Substitutions in a minibinder against a Sporolactobacillus protein

The target is the plasmid pRiA4b Orf3-like domain-containing protein from Sporolactobacillus.

Target sequence: MIYQLKIVLKEYDQLLWIRLQLDETVTFATLYDAICYAFDLSAQGAHHFVLSPADAPDRSLLQCEHQCRFSDCFSNSRGLMGRLFYQDTLQTMKFNLFVEQIIPPQKGIKYPMCTTVSKHLGSYIAYHKPWVYDPYEKDLVQVDEPIRSRSELTASINAHLHEDGLNPFLDL

Starting binder sequence: MTAFEEFLVELQRYLKTIPPEDANEFFRSAFKAVALPPPDEDADENDPELVEKARQQLEAKIAEYKAKRAAQQ

All structures and effects of substitutions described here are computed predictions, not measurements.

What happens when the binder's phenylalanine 4 changes to alanine and phenylalanine 27 to methionine? Predicted affinity falls sharply relative to the parent sequence, the best design so far. Originally, Phe4 rests against target His120 and Ser123, and Phe27 against target Tyr124, Tyr127 and His128. The mutant cannot be placed reliably, and losing either ring could be responsible.

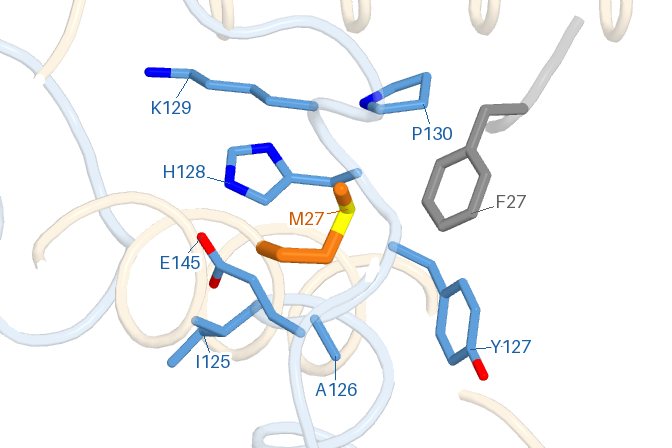
Phenylalanine 27 (gray) to methionine (orange), overlaid on the parent's pose, with target residues including Tyr127 and His128 in blue. Each close-up shows one of several predicted models, with close polar atoms joined by dashes; the text counts only contacts that most of the models share.

What does phenylalanine 4 to tyrosine do? It is predicted to weaken binding. The added hydroxyl in the first helix may fit poorly beside target His120 and Ser123, although the mutant's position is uncertain.

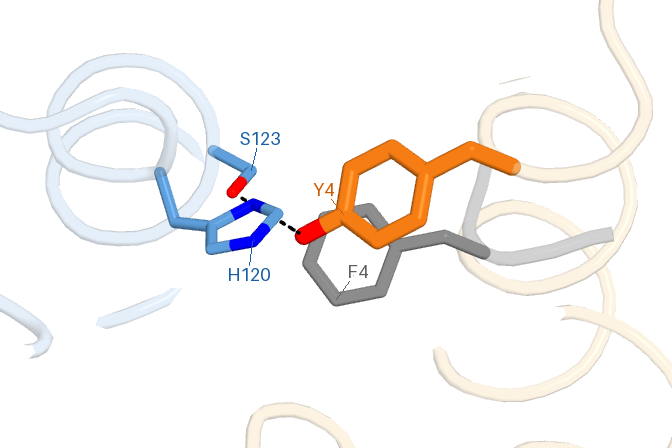
Phenylalanine 4 to tyrosine, with target His120 and Ser123.

How does glutamate 45 to arginine fare? This loop substitution is predicted to be strongly deleterious. Glu45 forms a salt bridge with target Lys119, so reversing its charge plausibly turns attraction into repulsion. No dependable bound arrangement emerges.

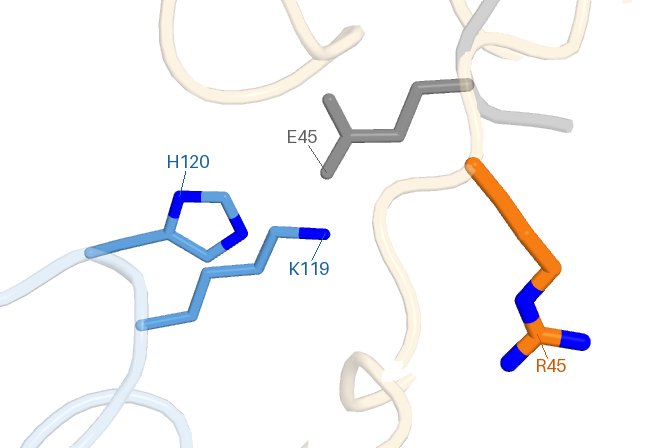
Glutamate 45 to arginine, with target Lys119 and His120.

What if phenylalanine 27 to tyrosine accompanies glutamate 45 to arginine? Predicted affinity falls steeply, and the new contacts are unclear. The pair alters the ring beside target Tyr124, Tyr127 and His128 and removes the acidic partner of target Lys119. Since arginine alone causes a large drop, tyrosine's share cannot be judged here.

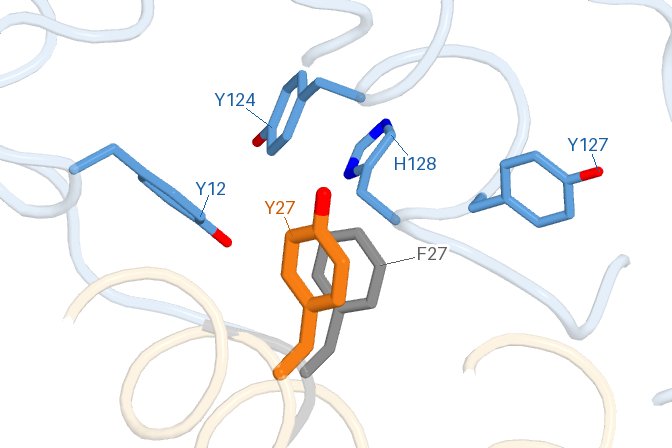
Phenylalanine 27 to tyrosine, overlaid on the parent's pose, with target Tyr124, Tyr127 and His128.

What is the effect of leucine 15 to phenylalanine? Binding is predicted to weaken greatly. Leu15, in the binder's first helix, lies against target Trp131. A rigid ring may be too bulky there, though the modelled complex is too uncertain to show a clash.

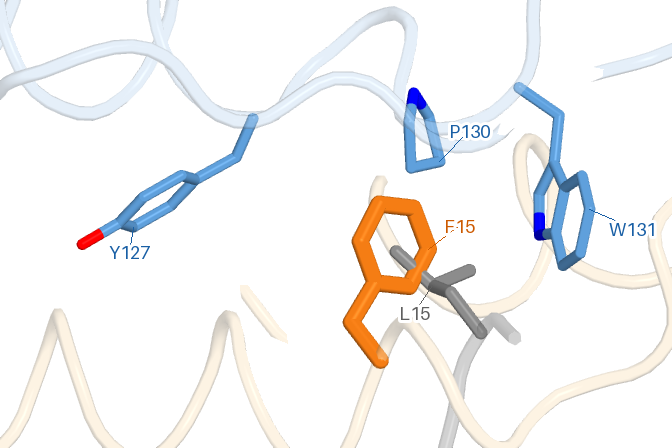
Leucine 15 to phenylalanine, with target Tyr127, Pro130 and Trp131.

How about leucine 8 to asparagine? Predicted affinity falls far below that of the parent sequence. Leu8 meets target Ser123 and Tyr127 from the first helix, and a polar amide is probably costly to bury in its place. The mutant finds no clear position.

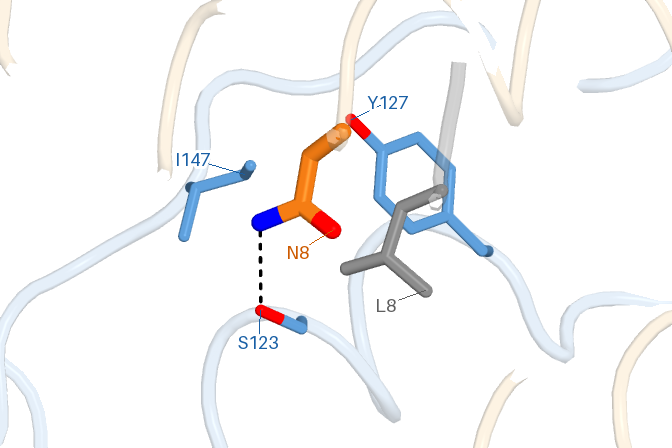
Leucine 8 to asparagine, with target Ser123, Tyr127 and Ile147.

What follows from changing leucine 15 to glycine? The substitution is predicted to be deleterious, leaving the binding geometry in doubt. Glycine has no side chain to reach target Trp131, and its flexibility may also loosen the helix.

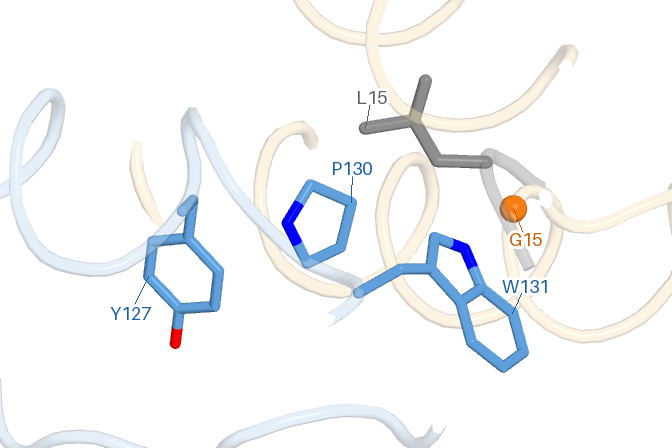
Leucine 15 to glycine, with target Tyr127, Pro130 and Trp131.

Where does phenylalanine 27 to tryptophan leave the binder? Its predicted affinity is much lower. The larger double ring may not fit where the second helix meets target Tyr124, Tyr127 and His128, but there is no trustworthy structure to confirm this.

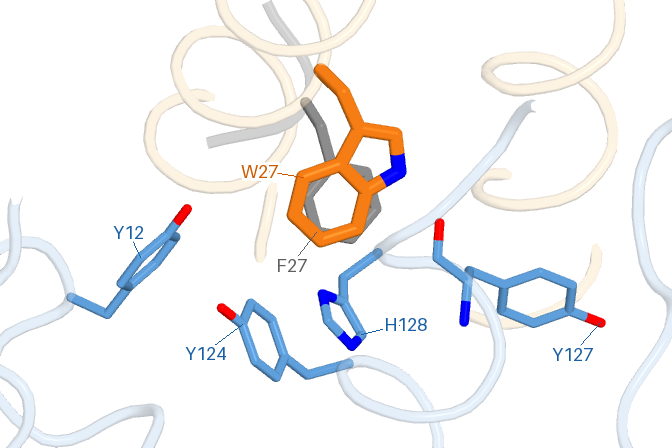
Phenylalanine 27 to tryptophan, with target Tyr124, Tyr127 and His128.

What about phenylalanine 27 to tyrosine by itself? It is predicted to weaken binding severely, even with binder Glu45 intact. Although the mutant's placement is unresolved, the only addition is a hydroxyl, suggesting that the site around target Tyr124, Tyr127 and His128 lacks room or a hydrogen-bond partner for it.

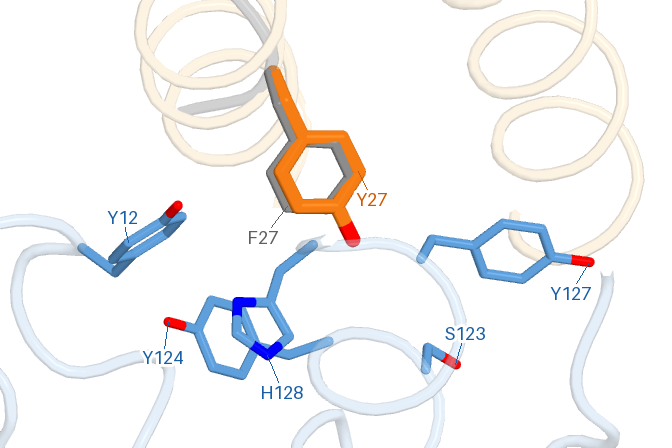
Phenylalanine 27 to tyrosine, overlaid on the parent's pose, with target Tyr12, Tyr124, Tyr127 and His128.

How do leucine 8 to tyrosine and arginine 28 to leucine perform together? The pair is predicted to be highly deleterious. Tyrosine may crowd target Ser123 and Tyr127, while the second helix loses a positive charge beside target Glu11 and Tyr12. The complex is uncertain, and the two effects cannot be separated.

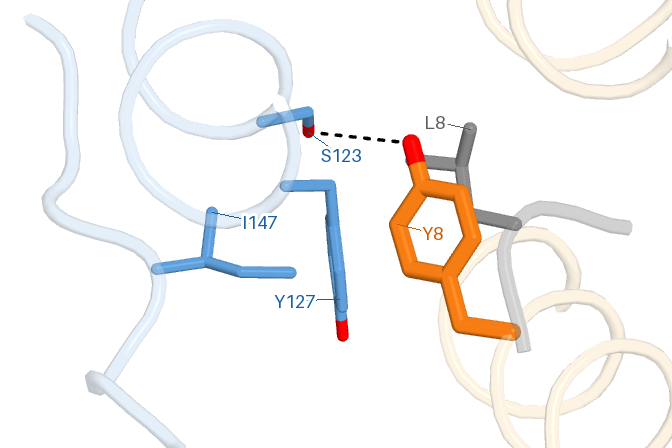
Leucine 8 to tyrosine, with target Ser123, Tyr127 and Ile147.

What comes of leucine 15 to valine with proline 38 to phenylalanine? Predicted affinity rises, and this mutant becomes the parent sequence. Val15 sits against target Pro130, whereas leucine met Trp131. In the binder's loop, Phe38 grazes target Leu15, where proline had no lasting contact. Binder Leu8 and Ala23 lose touch with target Tyr127 and Trp131, respectively. The helix may settle differently or the loop may gain useful freedom, but neither substitution can be credited alone.

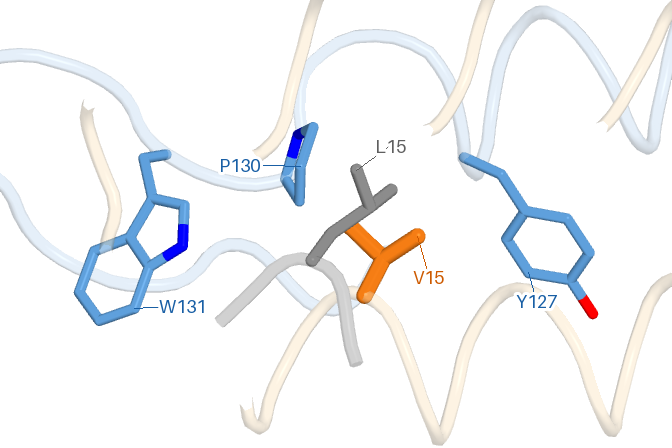
Leucine 15 to valine, with target Tyr127, Pro130 and Trp131.

What does phenylalanine 7 to leucine do? It is predicted to strengthen binding and joins the parent sequence. Neither residue at this first-helix position touches the target consistently, so the contacts do not explain the gain. An effect on the binder's own packing is possible.

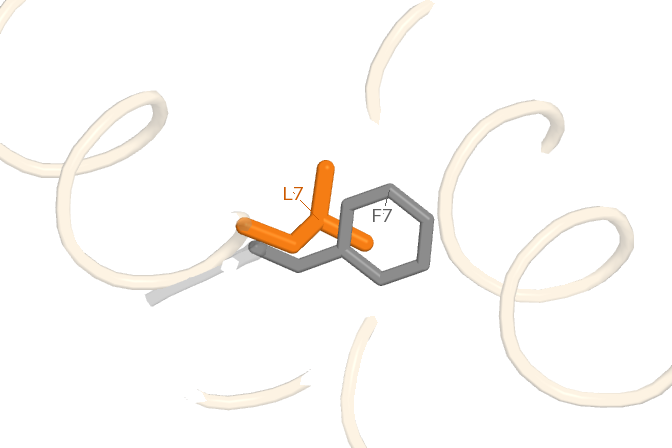
Phenylalanine 7 to leucine, with no target residue near enough to draw.

How does phenylalanine 27 to methionine fare alongside arginine 28 to lysine? Predicted affinity falls. Met27 keeps target Tyr127 but gives up Tyr124 and His128, perhaps because a flexible chain covers less than a ring. Lys28 touches target Glu11 and hydrogen-bonds to the backbone of target Thr92, but lacks arginine's salt bridge to Glu11 and its contact with target Tyr12. Binder Phe31 also trades target Leu16 for Ser123. Either substitution could account for the decline.

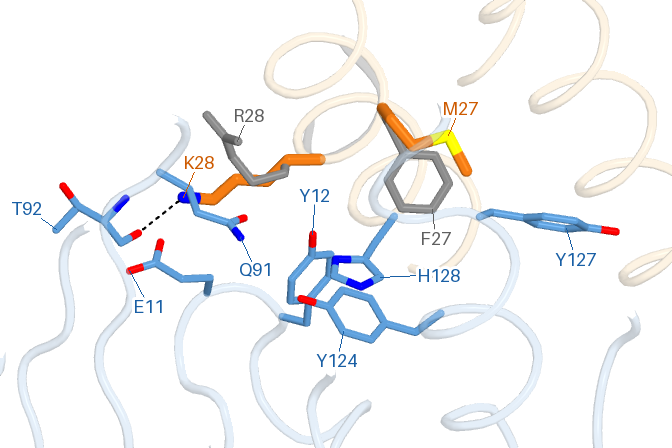
Arginine 28 to lysine and phenylalanine 27 to methionine, with target Glu11, Tyr12, Thr92 and Tyr127.

And glutamine 12 to threonine with glutamate 45 to glutamine? Together they are predicted to weaken binding. Thr12 still meets target Tyr127 from the first helix. Glu45 had a salt bridge to target Lys119 and a hydrogen bond to target His120, whereas neutral Gln45 only brushes both. Lost charge pairing is a likely cause, consistent with the arginine mutant, though threonine may contribute.

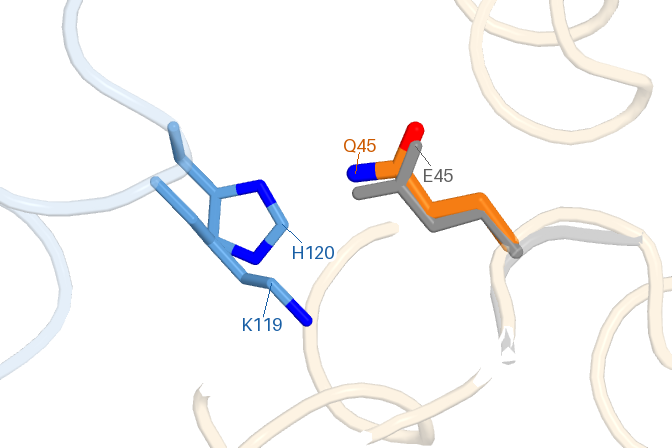
Glutamate 45 to glutamine, with the parent overlaid on the mutant's pose beside target Lys119 and His120.

What happens with phenylalanine 27 to serine and glutamate 41 to aspartate? Predicted affinity falls sharply. Small, polar Ser27 loses target Tyr124 and scarcely reaches Tyr127 and His128. In the binder's loop, the shorter Asp41 retains the salt bridge to target Arg150 but loses target Trp17 and some hydrogen bonding to Lys119. Both changes may matter.

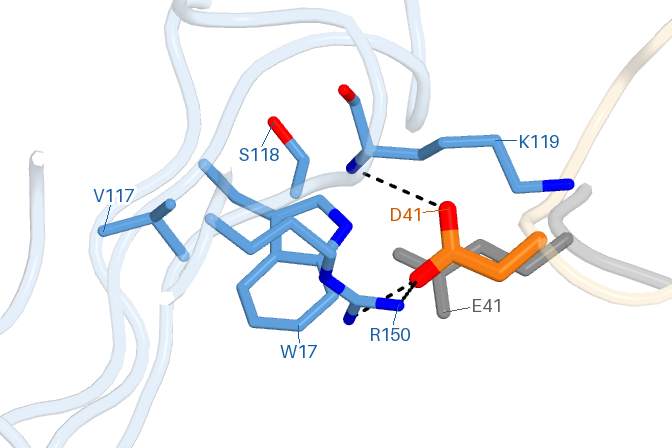
Glutamate 41 to aspartate, with target Trp17, Lys119 and Arg150.

What is the effect of phenylalanine 27 to glycine? It is predicted to be deleterious. Only a faint touch on target Tyr127 remains of the ring's contacts. As in the serine mutant, binder Lys16 loses its hydrogen bond to the backbone of target Val143, and binder Phe31 leaves target Leu16. New contacts from binder Asn24 to target Lys129 and Pro130 apparently do not compensate.

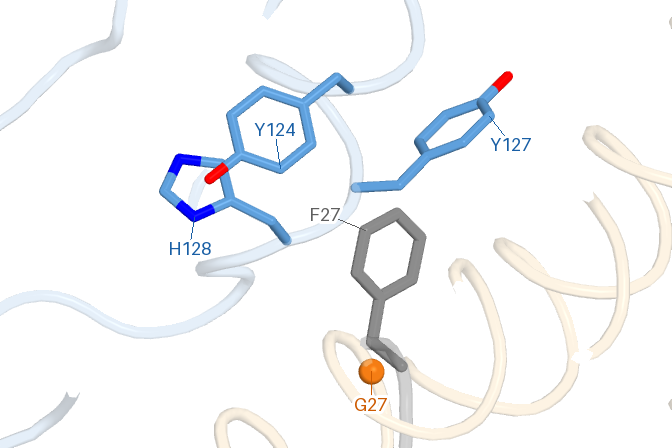
Phenylalanine 27 to glycine, with target Tyr124, Tyr127 and His128.

How about proline 20 to valine with phenylalanine 27 to tyrosine? Binding is predicted to weaken greatly, and the mutant has no well-defined placement. In the parent, second-helix Pro20 leans on target Trp131 and Leu140. Tyrosine 27 alone was strongly unfavorable in the starting binder, so this says little about valine.

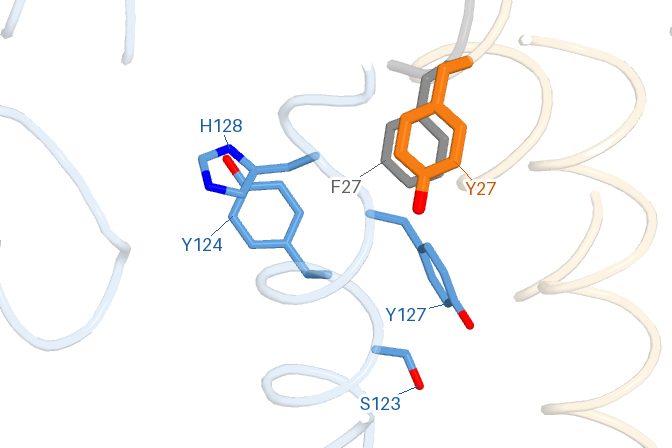
Phenylalanine 27 to tyrosine, with target Ser123, Tyr124, Tyr127 and His128.

What do phenylalanine 4 to leucine and leucine 36 to threonine do? The pair is predicted to be beneficial, and both are kept. Leu4 only skims target His120, against which the ring rested. Thr36, in the second helix, lightly touches target Leu15, where leucine made no regular contact. Binder Leu8, Lys16 and Phe31 gain contacts with target Tyr127, Pro130 and His120, respectively, while binder Glu45 loses its hydrogen bond to His120. The benefit may come from this wider adjustment, and neither substitution is tested alone.

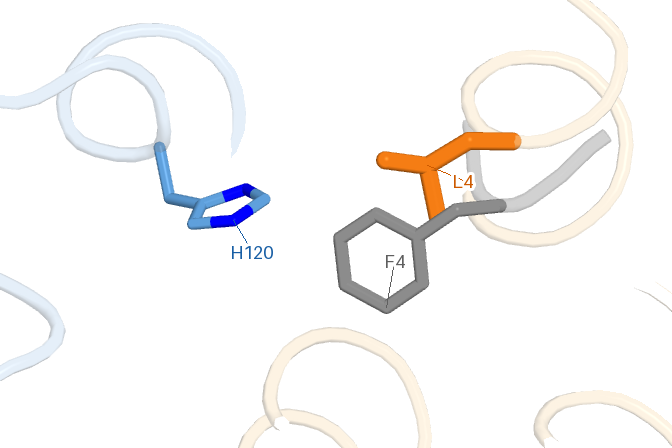
Phenylalanine 4 to leucine, with target His120.

This last mutant is the best overall, with a confidently modelled interface and much higher predicted affinity than the start. It carries phenylalanine 4 to leucine, phenylalanine 7 to leucine, leucine 15 to valine, leucine 36 to threonine and proline 38 to phenylalanine.

Final binder sequence: MTALEELLVELQRYVKTIPPEDANEFFRSAFKAVATPFPDEDADENDPELVEKARQQLEAKIAEYKAKRAAQQ

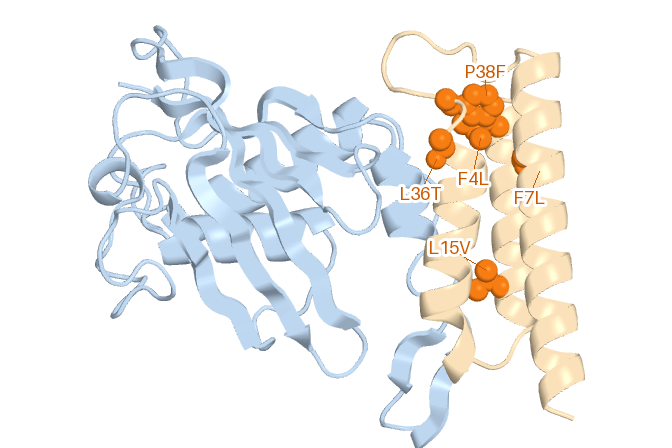
The final complex, with the target pale blue, the binder pale orange and substituted side chains as orange spheres.

What does this target want from a binder? The predictions favor a nonpolar center: phenylalanine at binder position 27 against target Tyr124, Tyr127 and His128, and leucine at 8 against Tyr127. Binder Phe31, never varied, spreads across the neighboring surface. Around this center, binder Glu45, Glu41 and Lys16 pair with the opposite charges of target Lys119, Arg150 and Asp144, with the clearest evidence for an acid at 45. Medium-sized aliphatic residues suit binder positions 4, 7 and 15, although only leucine 7 shows a gain in isolation.

The predictions argue against replacing binder Phe27 with anything larger, smaller or more polar, and against removing the negative charge at 45. They also disfavor tyrosine at 4, asparagine at 8, and phenylalanine or glycine at 15.